# Mutating a helical minibinder against an SMI1/KNR4 family protein

Target, an SMI1/KNR4 family protein from Streptomycetaceae: MGTALPADYRDLVEAFGAGLFDGHVWLLEPGCPDASHDLVADNEGRMEDFEDFWEMGEDKPEQLEEEGSRLVAWGSTYSGEVLYWLVRPGVAPDAWTVMVNESRGPRWEHHDLTCTAFLAGVLTGRVRSEILASRLPAPGHSFRPVGARA

Starting binder, 77 residues: QDDDDDKVDALIELMEIYLKAVIEKLKKGGDEEDDEDVKIFLKRFQRQLKALMKRHGVSKKQKKKVKKLFKKVRKLF

The predicted pose of the binder on its target:
Amino acid sequence: MGTALPADYRDLVEAFGAGLFDGHVWLLEPGCPDASHDLVADNEGRMEDFEDFWEMGEDKPEQLEEEGSRLVAWGSTYSGEVLYWLVRPGVAPDAWTVMVNESRGPRWEHHDLTCTAFLAGVLTGRVRSEILASRLPAPGHSFRPVGARA
Amino acid sequence: QDDDDDKVDALIELMEIYLKAVIEKLKKGGDEEDDEDVKIFLKRFQRQLKALMKRHGVSKKQKKKVKKLFKKVRKLF
Repeated sequence: MGTALPADYRDLVEAFGAGLFDGHVWLLEPGCPDASHDLVADNEGRMEDFEDFWEMGEDKPEQLEEEGSRLVAWGSTYSGEVLYWLVRPGVAPDAWTVMVNESRGPRWEHHDLTCTAFLAGVLTGRVRSEILASRLPAPGHSFRPVGARA
Repeated sequence: QDDDDDKVDALIELMEIYLKAVIEKLKKGGDEEDDEDVKIFLKRFQRQLKALMKRHGVSKKQKKKVKKLFKKVRKLF
């Protein structure tokens, strides 16, 4: 993945680095030594997998029906949900919005927010995600950097 | 410009929330092994708060919040 990522995400990563918000949401980071939280490695092959799933009969979210639309993951959860940018043709990185998928099921959500605003919203409860609602907002706030001992 | 305000507000909010969480953890007497992680966390925050004070797209109201957070971080060293 190149340097064409949203400015708010870059600021978020500069401030926090890769790590775990509230025991649930992992922020991915480009080049993270832990490959499971490396933004570049996590996105390899992901669109091809989705295209295979849709060809086999899974419902494609309407937000991806425009030719050339893509998903780029920027976060994941302990439960297996994935947080994406919706990347549409001709849309600049700073205008990318958020998609959420439960990964092992058919539900998708689209939120017309930057990743930082979405993250702040679901962590505080100002933004509701039906997919994330079982775990967020959490009763308390914590952040654990990648590589920290539990 | 207004779009930039929303993006910076979200970052400031997150930094405020998690700085408060770290301060409360320190008041309760965290594990000795957590001290290095906390120091790294605070150094990153300090650097980003300084950068936000210099950024052209950050409003006076936002810079006031950033200054308050910077003072809190400085007190922890």

The site combines a helical stretch of the target, D8 to F16, with a second helical patch around T116 and A120 and the H141 to F143 segment. Binder helix 1 lays L14, M15 and Y18 against target F16, and helix 2 adds F41 and F45. Around this hydrophobic center, binder E13, R47 and R55 pair with target R126, E14 and D11, respectively.

All structures and binding effects here are model predictions, and experiments might show otherwise. Each mutant is built on and compared with the reference, the best design so far.

## H56Y

The H56Y mutant is predicted to keep its affinity. Neither histidine nor tyrosine at this loop position holds a steady contact with the target. The starting binder remains the reference.

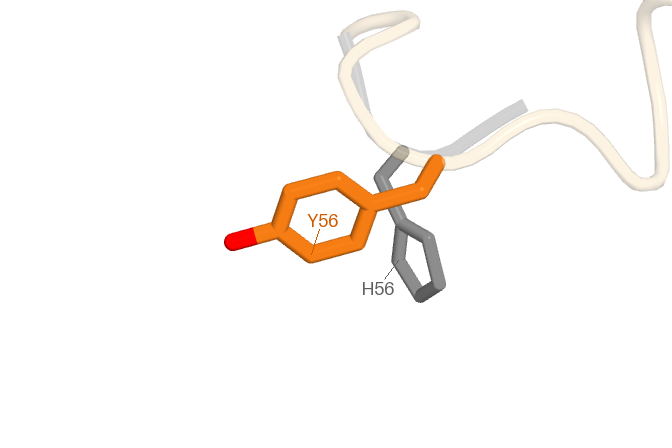
H56Y, with the old side chain gray and the new one orange; target residues, blue in close-ups, are too distant to appear here. The close-ups each come from a single predicted structure, whose polar contacts are dashed; the text follows the consensus of the predictions, so the two can differ.

## K7R

Given K7R, the model expects improved binding, and this becomes the reference. The helix 1 lysine touches target D8 and T114 and hydrogen-bonds to the backbone of D94. Arginine keeps these contacts and adds a salt bridge to D94, plausibly because its longer, forked side chain reaches the carboxylate more easily.

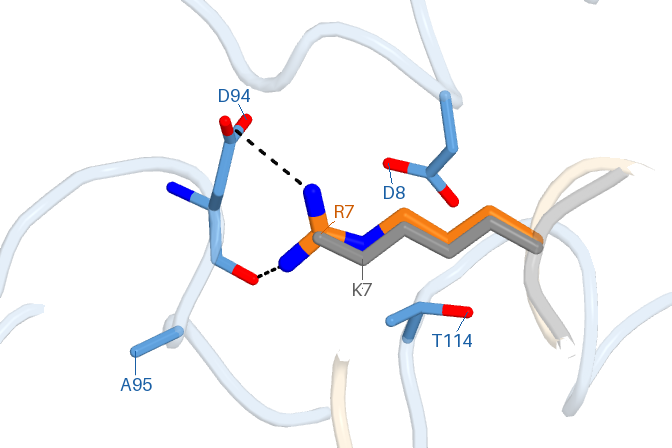
K7R with target D8, D94, A95 and T114.

## Q48V

Following Q48V, the binder is predicted to bind more strongly, so valine is kept. This helix 2 position gives up a hydrogen bond to target D11, retains contact with A15 and now meets E14, while binder R47 gains a salt bridge to E14. A compact nonpolar group may suit the surface beside target A15 better than a flexible amide.

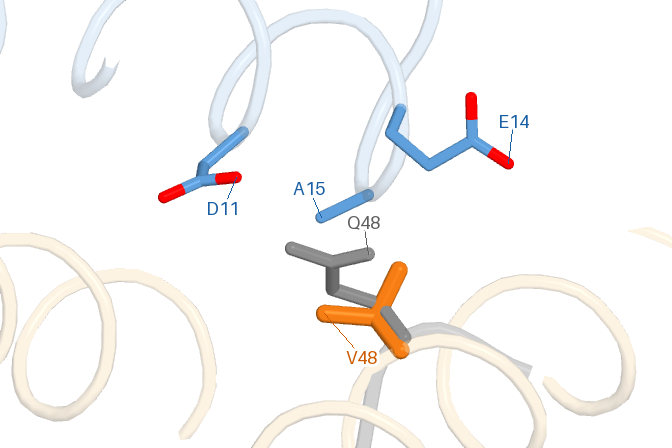
Q48V with target D11, E14 and A15.

## R44M

The R44M mutant loses predicted affinity and is dropped. From helix 2, arginine hydrogen-bonds to the backbone of target V13 and E14, at the end of a helix. Methionine rests against target F16 but cannot donate those bonds, which may contribute to the loss. Binder E33 also loses its salt bridge to target R149.

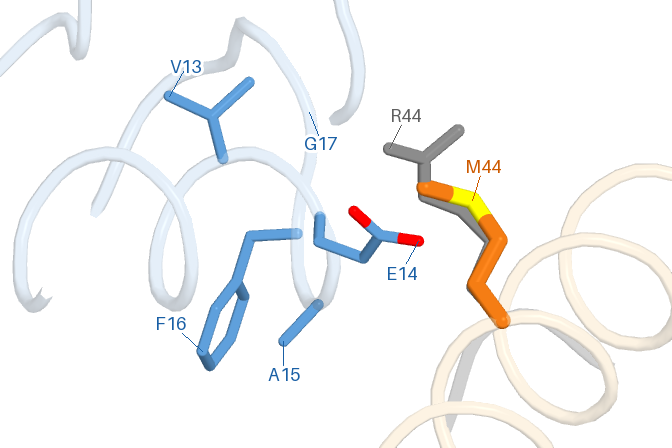
R44M with target V13 through G17.

## E33P

With E33P, expected binding is about unaltered, and the reference stands. Proline removes this helix 2 position's contact and salt bridge with target R149, suggesting that the pairing contributes little.

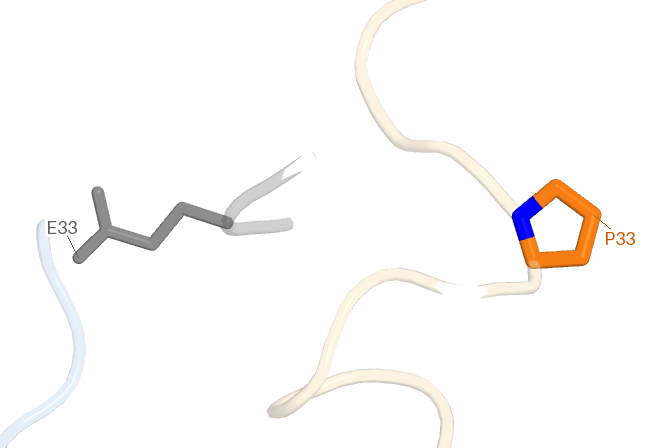
E33P, with the old binder overlaid on the new pose and no target residue near enough to draw.

## A10N and R44T

Following A10N and R44T, modelled binding is about as strong as before, and neither is kept. Asparagine in helix 1 touches target T116 and A117, as alanine does. Threonine trades the arginine's backbone hydrogen bonds for contact with target A15. Those bonds are therefore dispensable in this combination, although one mutation could be masking the other.

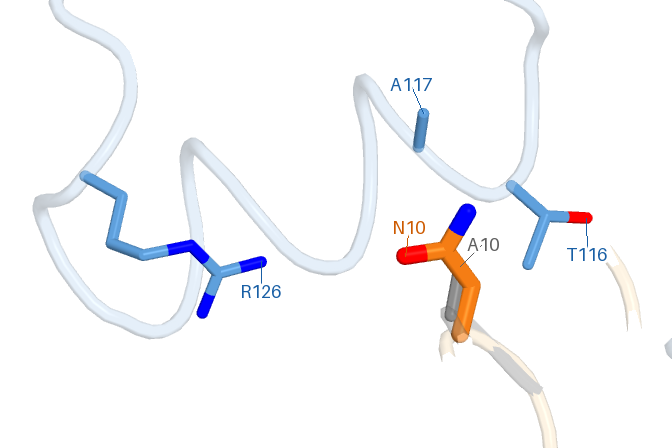
A10N with target T116, A117 and R126.

## A10L and V22S

The A10L and V22S mutant gains predicted affinity and becomes the reference. Leucine offers more nonpolar surface to the same target residues, T116 and A117, while position 22, also in helix 1, has no steady contact either way. Binder A21 now meets target H141, and binder R7 pairs with target D11. Leucine is the likelier contributor, but the pair is not separated.

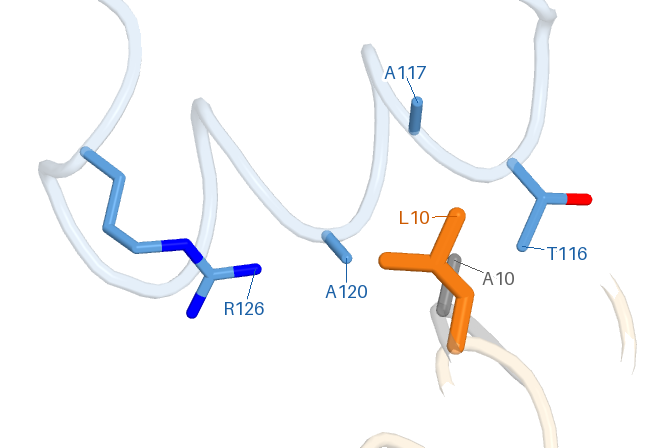
A10L with target T116, A117, A120 and R126.

## F41I, K43R and K68R

Given F41I, K43R and K68R, the model expects essentially unaltered binding, so the reference stays. Isoleucine retains the phenylalanine's contacts with target F16 and F143 but loses P145. Positions 43 in helix 2 and 68 in helix 3 stay positive and away from the interface. A ring at 41 appears optional.

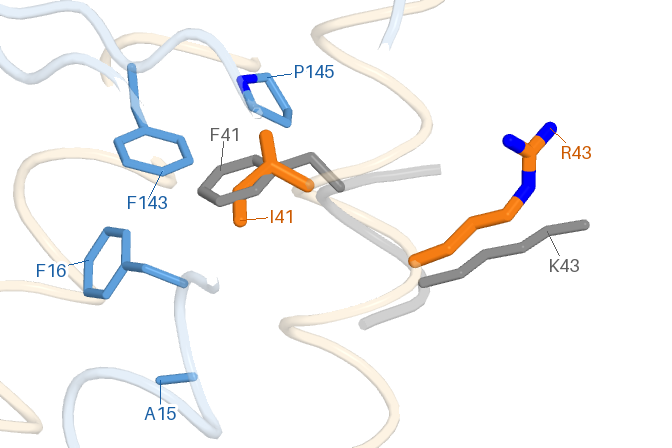
F41I and K43R with target A15, F16, F143 and P145.

## L14I, M15A and D37I

Following L14I, M15A and D37I, the binder is predicted to bind far more weakly, and all are discarded. In the reference, L14 touches target F16 and A120, M15 touches target A15 and F16, and D37 touches target A148. The mutant cannot be placed reliably, so its contacts are unknown. Reshaping neighboring residues at the hydrophobic center is a plausible cause, though no single mutation can be blamed.

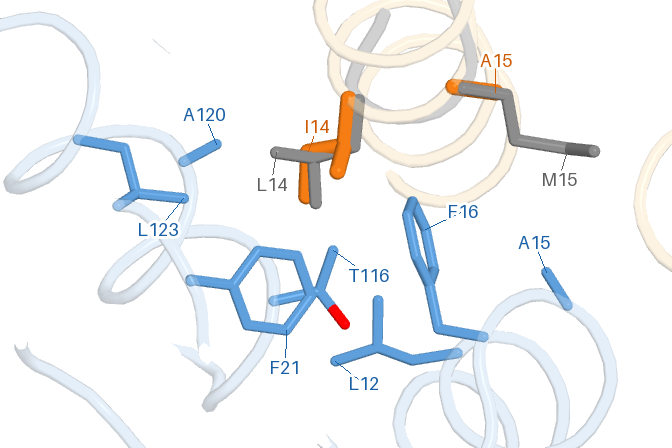
L14I and M15A with target residues including L12, A15, F16 and A120.

## D34E, D37I and F41I

The D34E, D37I and F41I mutant gains predicted affinity, and all three helix 2 mutations enter the reference. Where D34 only grazes target A150, the longer glutamate forms a salt bridge with R144. I37 adds target P145 to its A148 contact, and I41 leaves target F16 while keeping F143 and P145. Nonpolar side chains around a proline and an acid beside an arginine make chemical sense, but the credit belongs to the set. Binder R7 also switches its salt bridge from target D11 to D94.

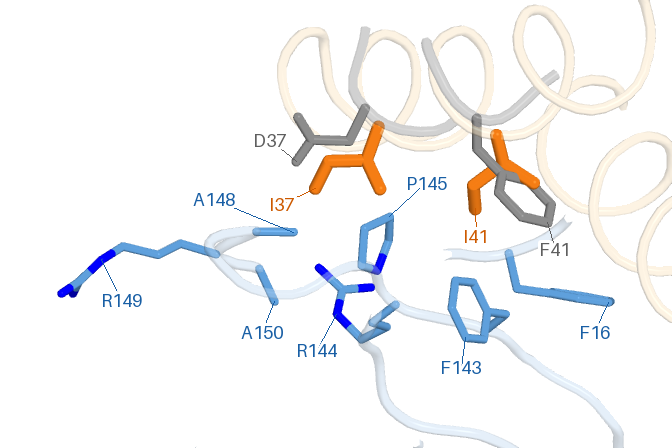
D37I and F41I with target F16, F143, R144, P145 and A148.

## F45L

Given F45L, the model expects greatly diminished binding, and phenylalanine stays. Both residues reach target F16 from helix 2, but leucine lacks a broad aromatic face and may seat the helix less well. Consistent with that, binder R7, E34 and R47 lose their salt bridges to target D94, R144 and E14.

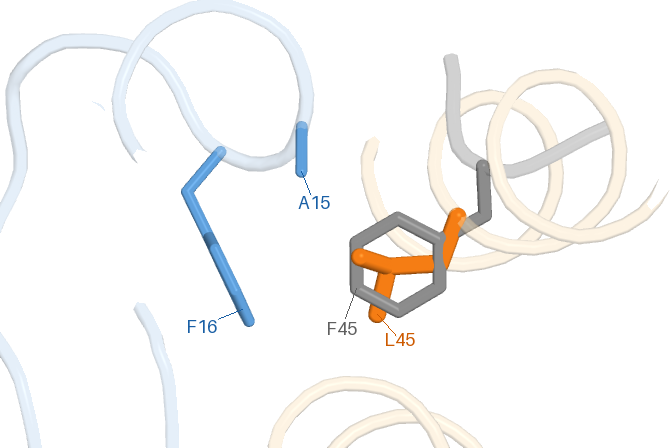
F45L with target A15 and F16.

## D5S and F45L

Following D5S and F45L, predicted binding is much weaker, and the reference holds. Position 5 in helix 1 has no steady target contact before or after. L45 still touches target F16, and binder R7 and R47 again lose their salt bridges. Since F45L alone causes a large loss, it probably accounts for this one.

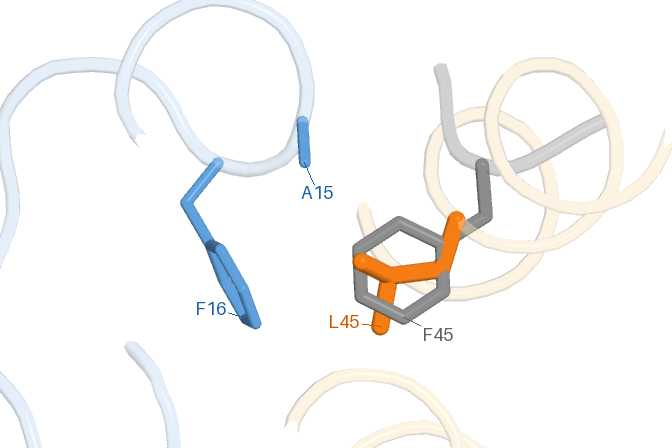
F45L, in the mutant with D5S, beside target A15 and F16.

## H56Y on the current reference

The H56Y mutant now loses predicted affinity and is set aside. Unlike histidine, tyrosine here touches and hydrogen-bonds to target D11, while binder R7 loses its salt bridge to target D94 and binder L10 leaves target T116. The contacts do not settle why, but a mutation that is neutral in one background can be costly in another.

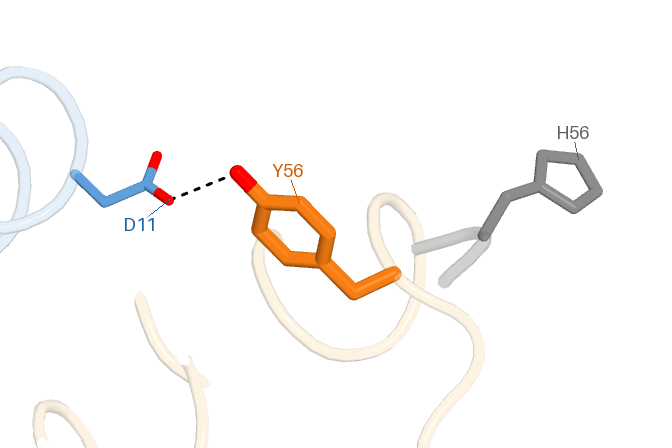
H56Y with target D11.

## L14F

Given L14F, the model expects diminished binding, so leucine stays. The ring extends beyond target F16 and A120 to L12, F21, T116, L119 and L123. However, binder M15 loses target F16, and binder Y18 loses target L123 and F143. The extra bulk seems to displace its neighbors.

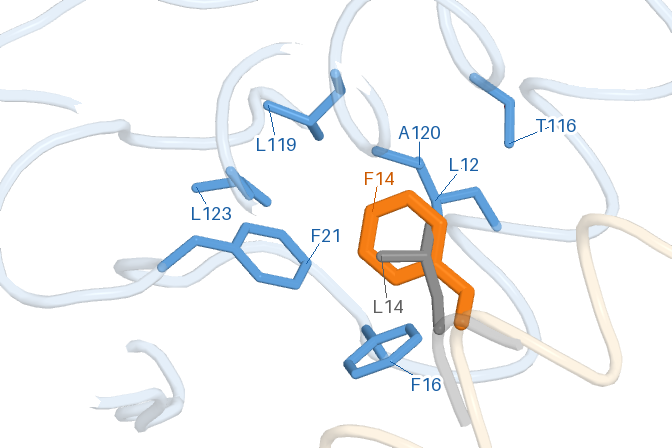
L14F with target residues including L12, F16, F21, A120 and L123.

## L14I, F45L and H56Y

Following L14I, F45L and H56Y, the binder is predicted to bind far more weakly, and none is kept. I14 preserves leucine's contacts with target F16 and A120, L45 still meets F16, and Y56 merely brushes target D11. F45L could explain the loss by itself, leaving the effect of L14I unresolved.

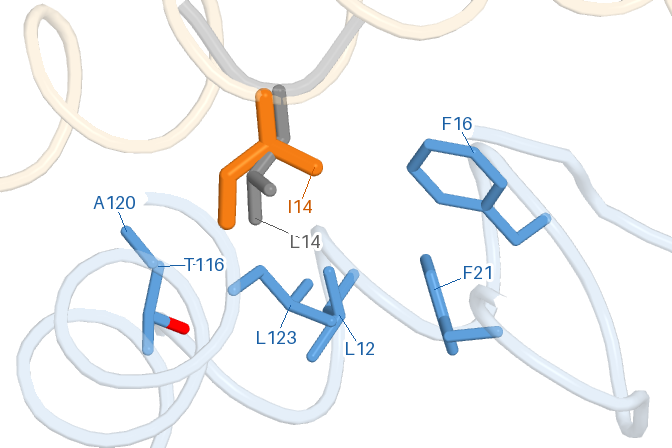
L14I with target residues including F16, F21, T116 and A120.

## I41M

The I41M mutant loses predicted affinity, and isoleucine is retained. Methionine keeps target F143 but loses P145. Its flexible, unbranched chain may fit this patch less snugly, though the earlier F41I combination loses P145 without an evident cost.

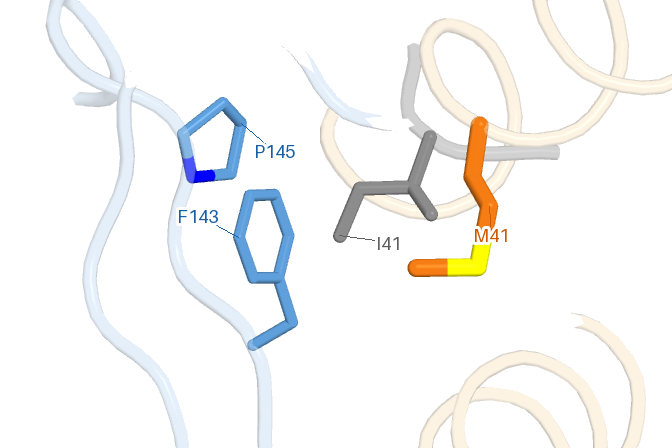
I41M with target F143 and P145.

## K25L

With K25L, expected binding is diminished, so lysine stays. The helix 1 lysine lies near target R144, and leucine removes that like-charge pairing without making a steady contact of its own. Binder R7 loses its distant salt bridge to target D94, but the local contacts do not explain the result.

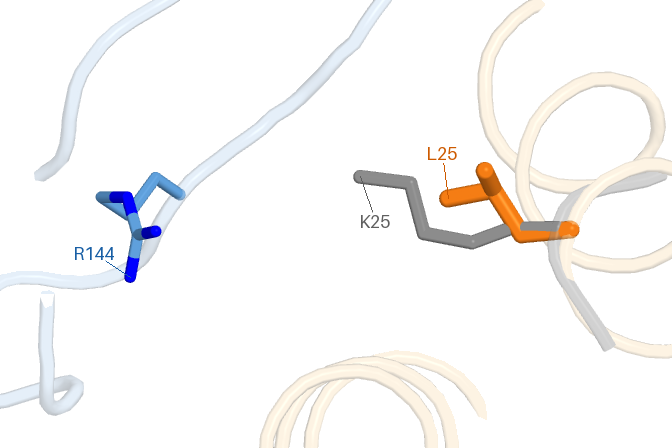
K25L with target R144.

## R44Q

Following R44Q, modelled binding is much weaker, and arginine is kept. Glutamine preserves the hydrogen bond to the backbone of target E14 but loses the one to V13, along with contacts to A15 and F16. Arginine's reach and charge may suit this helix end, although the tolerated A10N and R44T pair suggests that context matters.

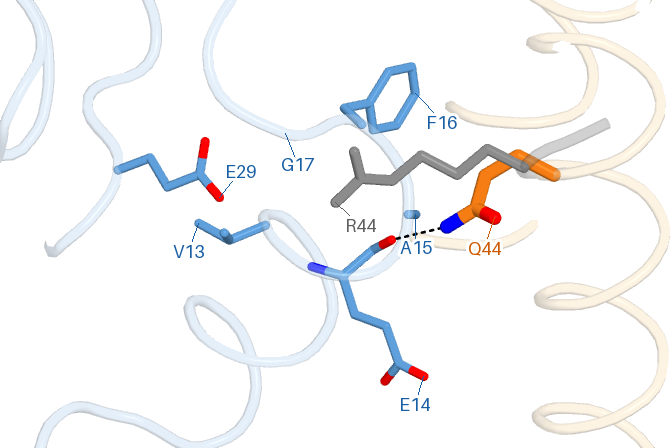
R44Q with target V13 through G17 and E29.

## F45L, H56Y and S59T

The F45L, H56Y and S59T mutant is predicted to lose much of its affinity and is discarded. L45 remains against target F16, while loop positions 56 and 59 make no steady contact with either the old or new side chains. Binder R7 and E34 lose their salt bridges to target D94 and R144. F45L is again the likely cause.

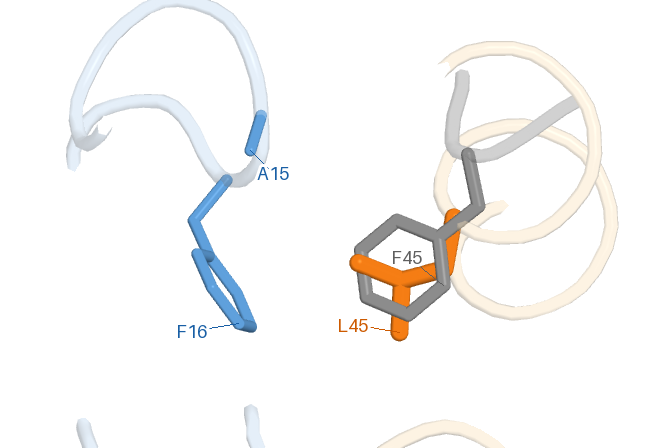
F45L, in the mutant with H56Y and S59T, beside target A15 and F16.

## The resulting design

The best design overall carries K7R, A10L, V22S, D34E, D37I, F41I and Q48V. It has a confidently modelled interface and is predicted to bind far better than the starting binder.

Final sequence: QDDDDDRVDLLIELMEIYLKASIEKLKKGGDEEEDEIVKIILKRFQRVLKALMKRHGVSKKQKKKVKKLFKKVRKLF

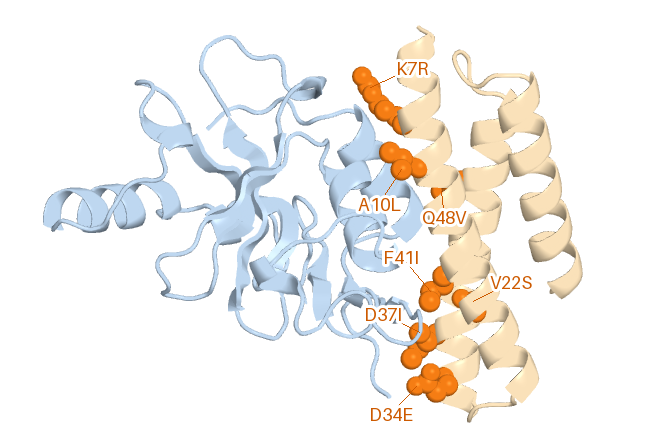
The final complex, with the target pale blue, the binder pale orange and the mutated side chains as orange spheres.

## What the target wants

The predictions favor a hydrophobic center around target F16, formed by binder L14, M15, Y18 and F45. The evidence is strongest for phenylalanine at 45, since every mutant with leucine there fares far worse. Position 14 prefers leucine to a bulkier ring. Y18 is never mutated, but it spans the surface from target F16 to F143 and hydrogen-bonds to D22.

Around that center, the models favor aliphatic side chains: binder V48 beside target A15, L10 against T116 and A117, and I37 and I41 around P145. At the rim they favor binder R7 near target D94 and R44 at the backbone of target V13 and E14, with binder E34 facing target R144. Support for L10, E34, I37 and I41 comes mainly from combined mutations. The salt bridges from binder E13, R47 and R55 are present in the final model but not directly tested.

In this final background, the predictions argue against leucine at 45 or 25, glutamine at 44, phenylalanine at 14, methionine at 41 and tyrosine at 56. Added contacts and removed repulsions deserve caution unless the neighboring interactions survive.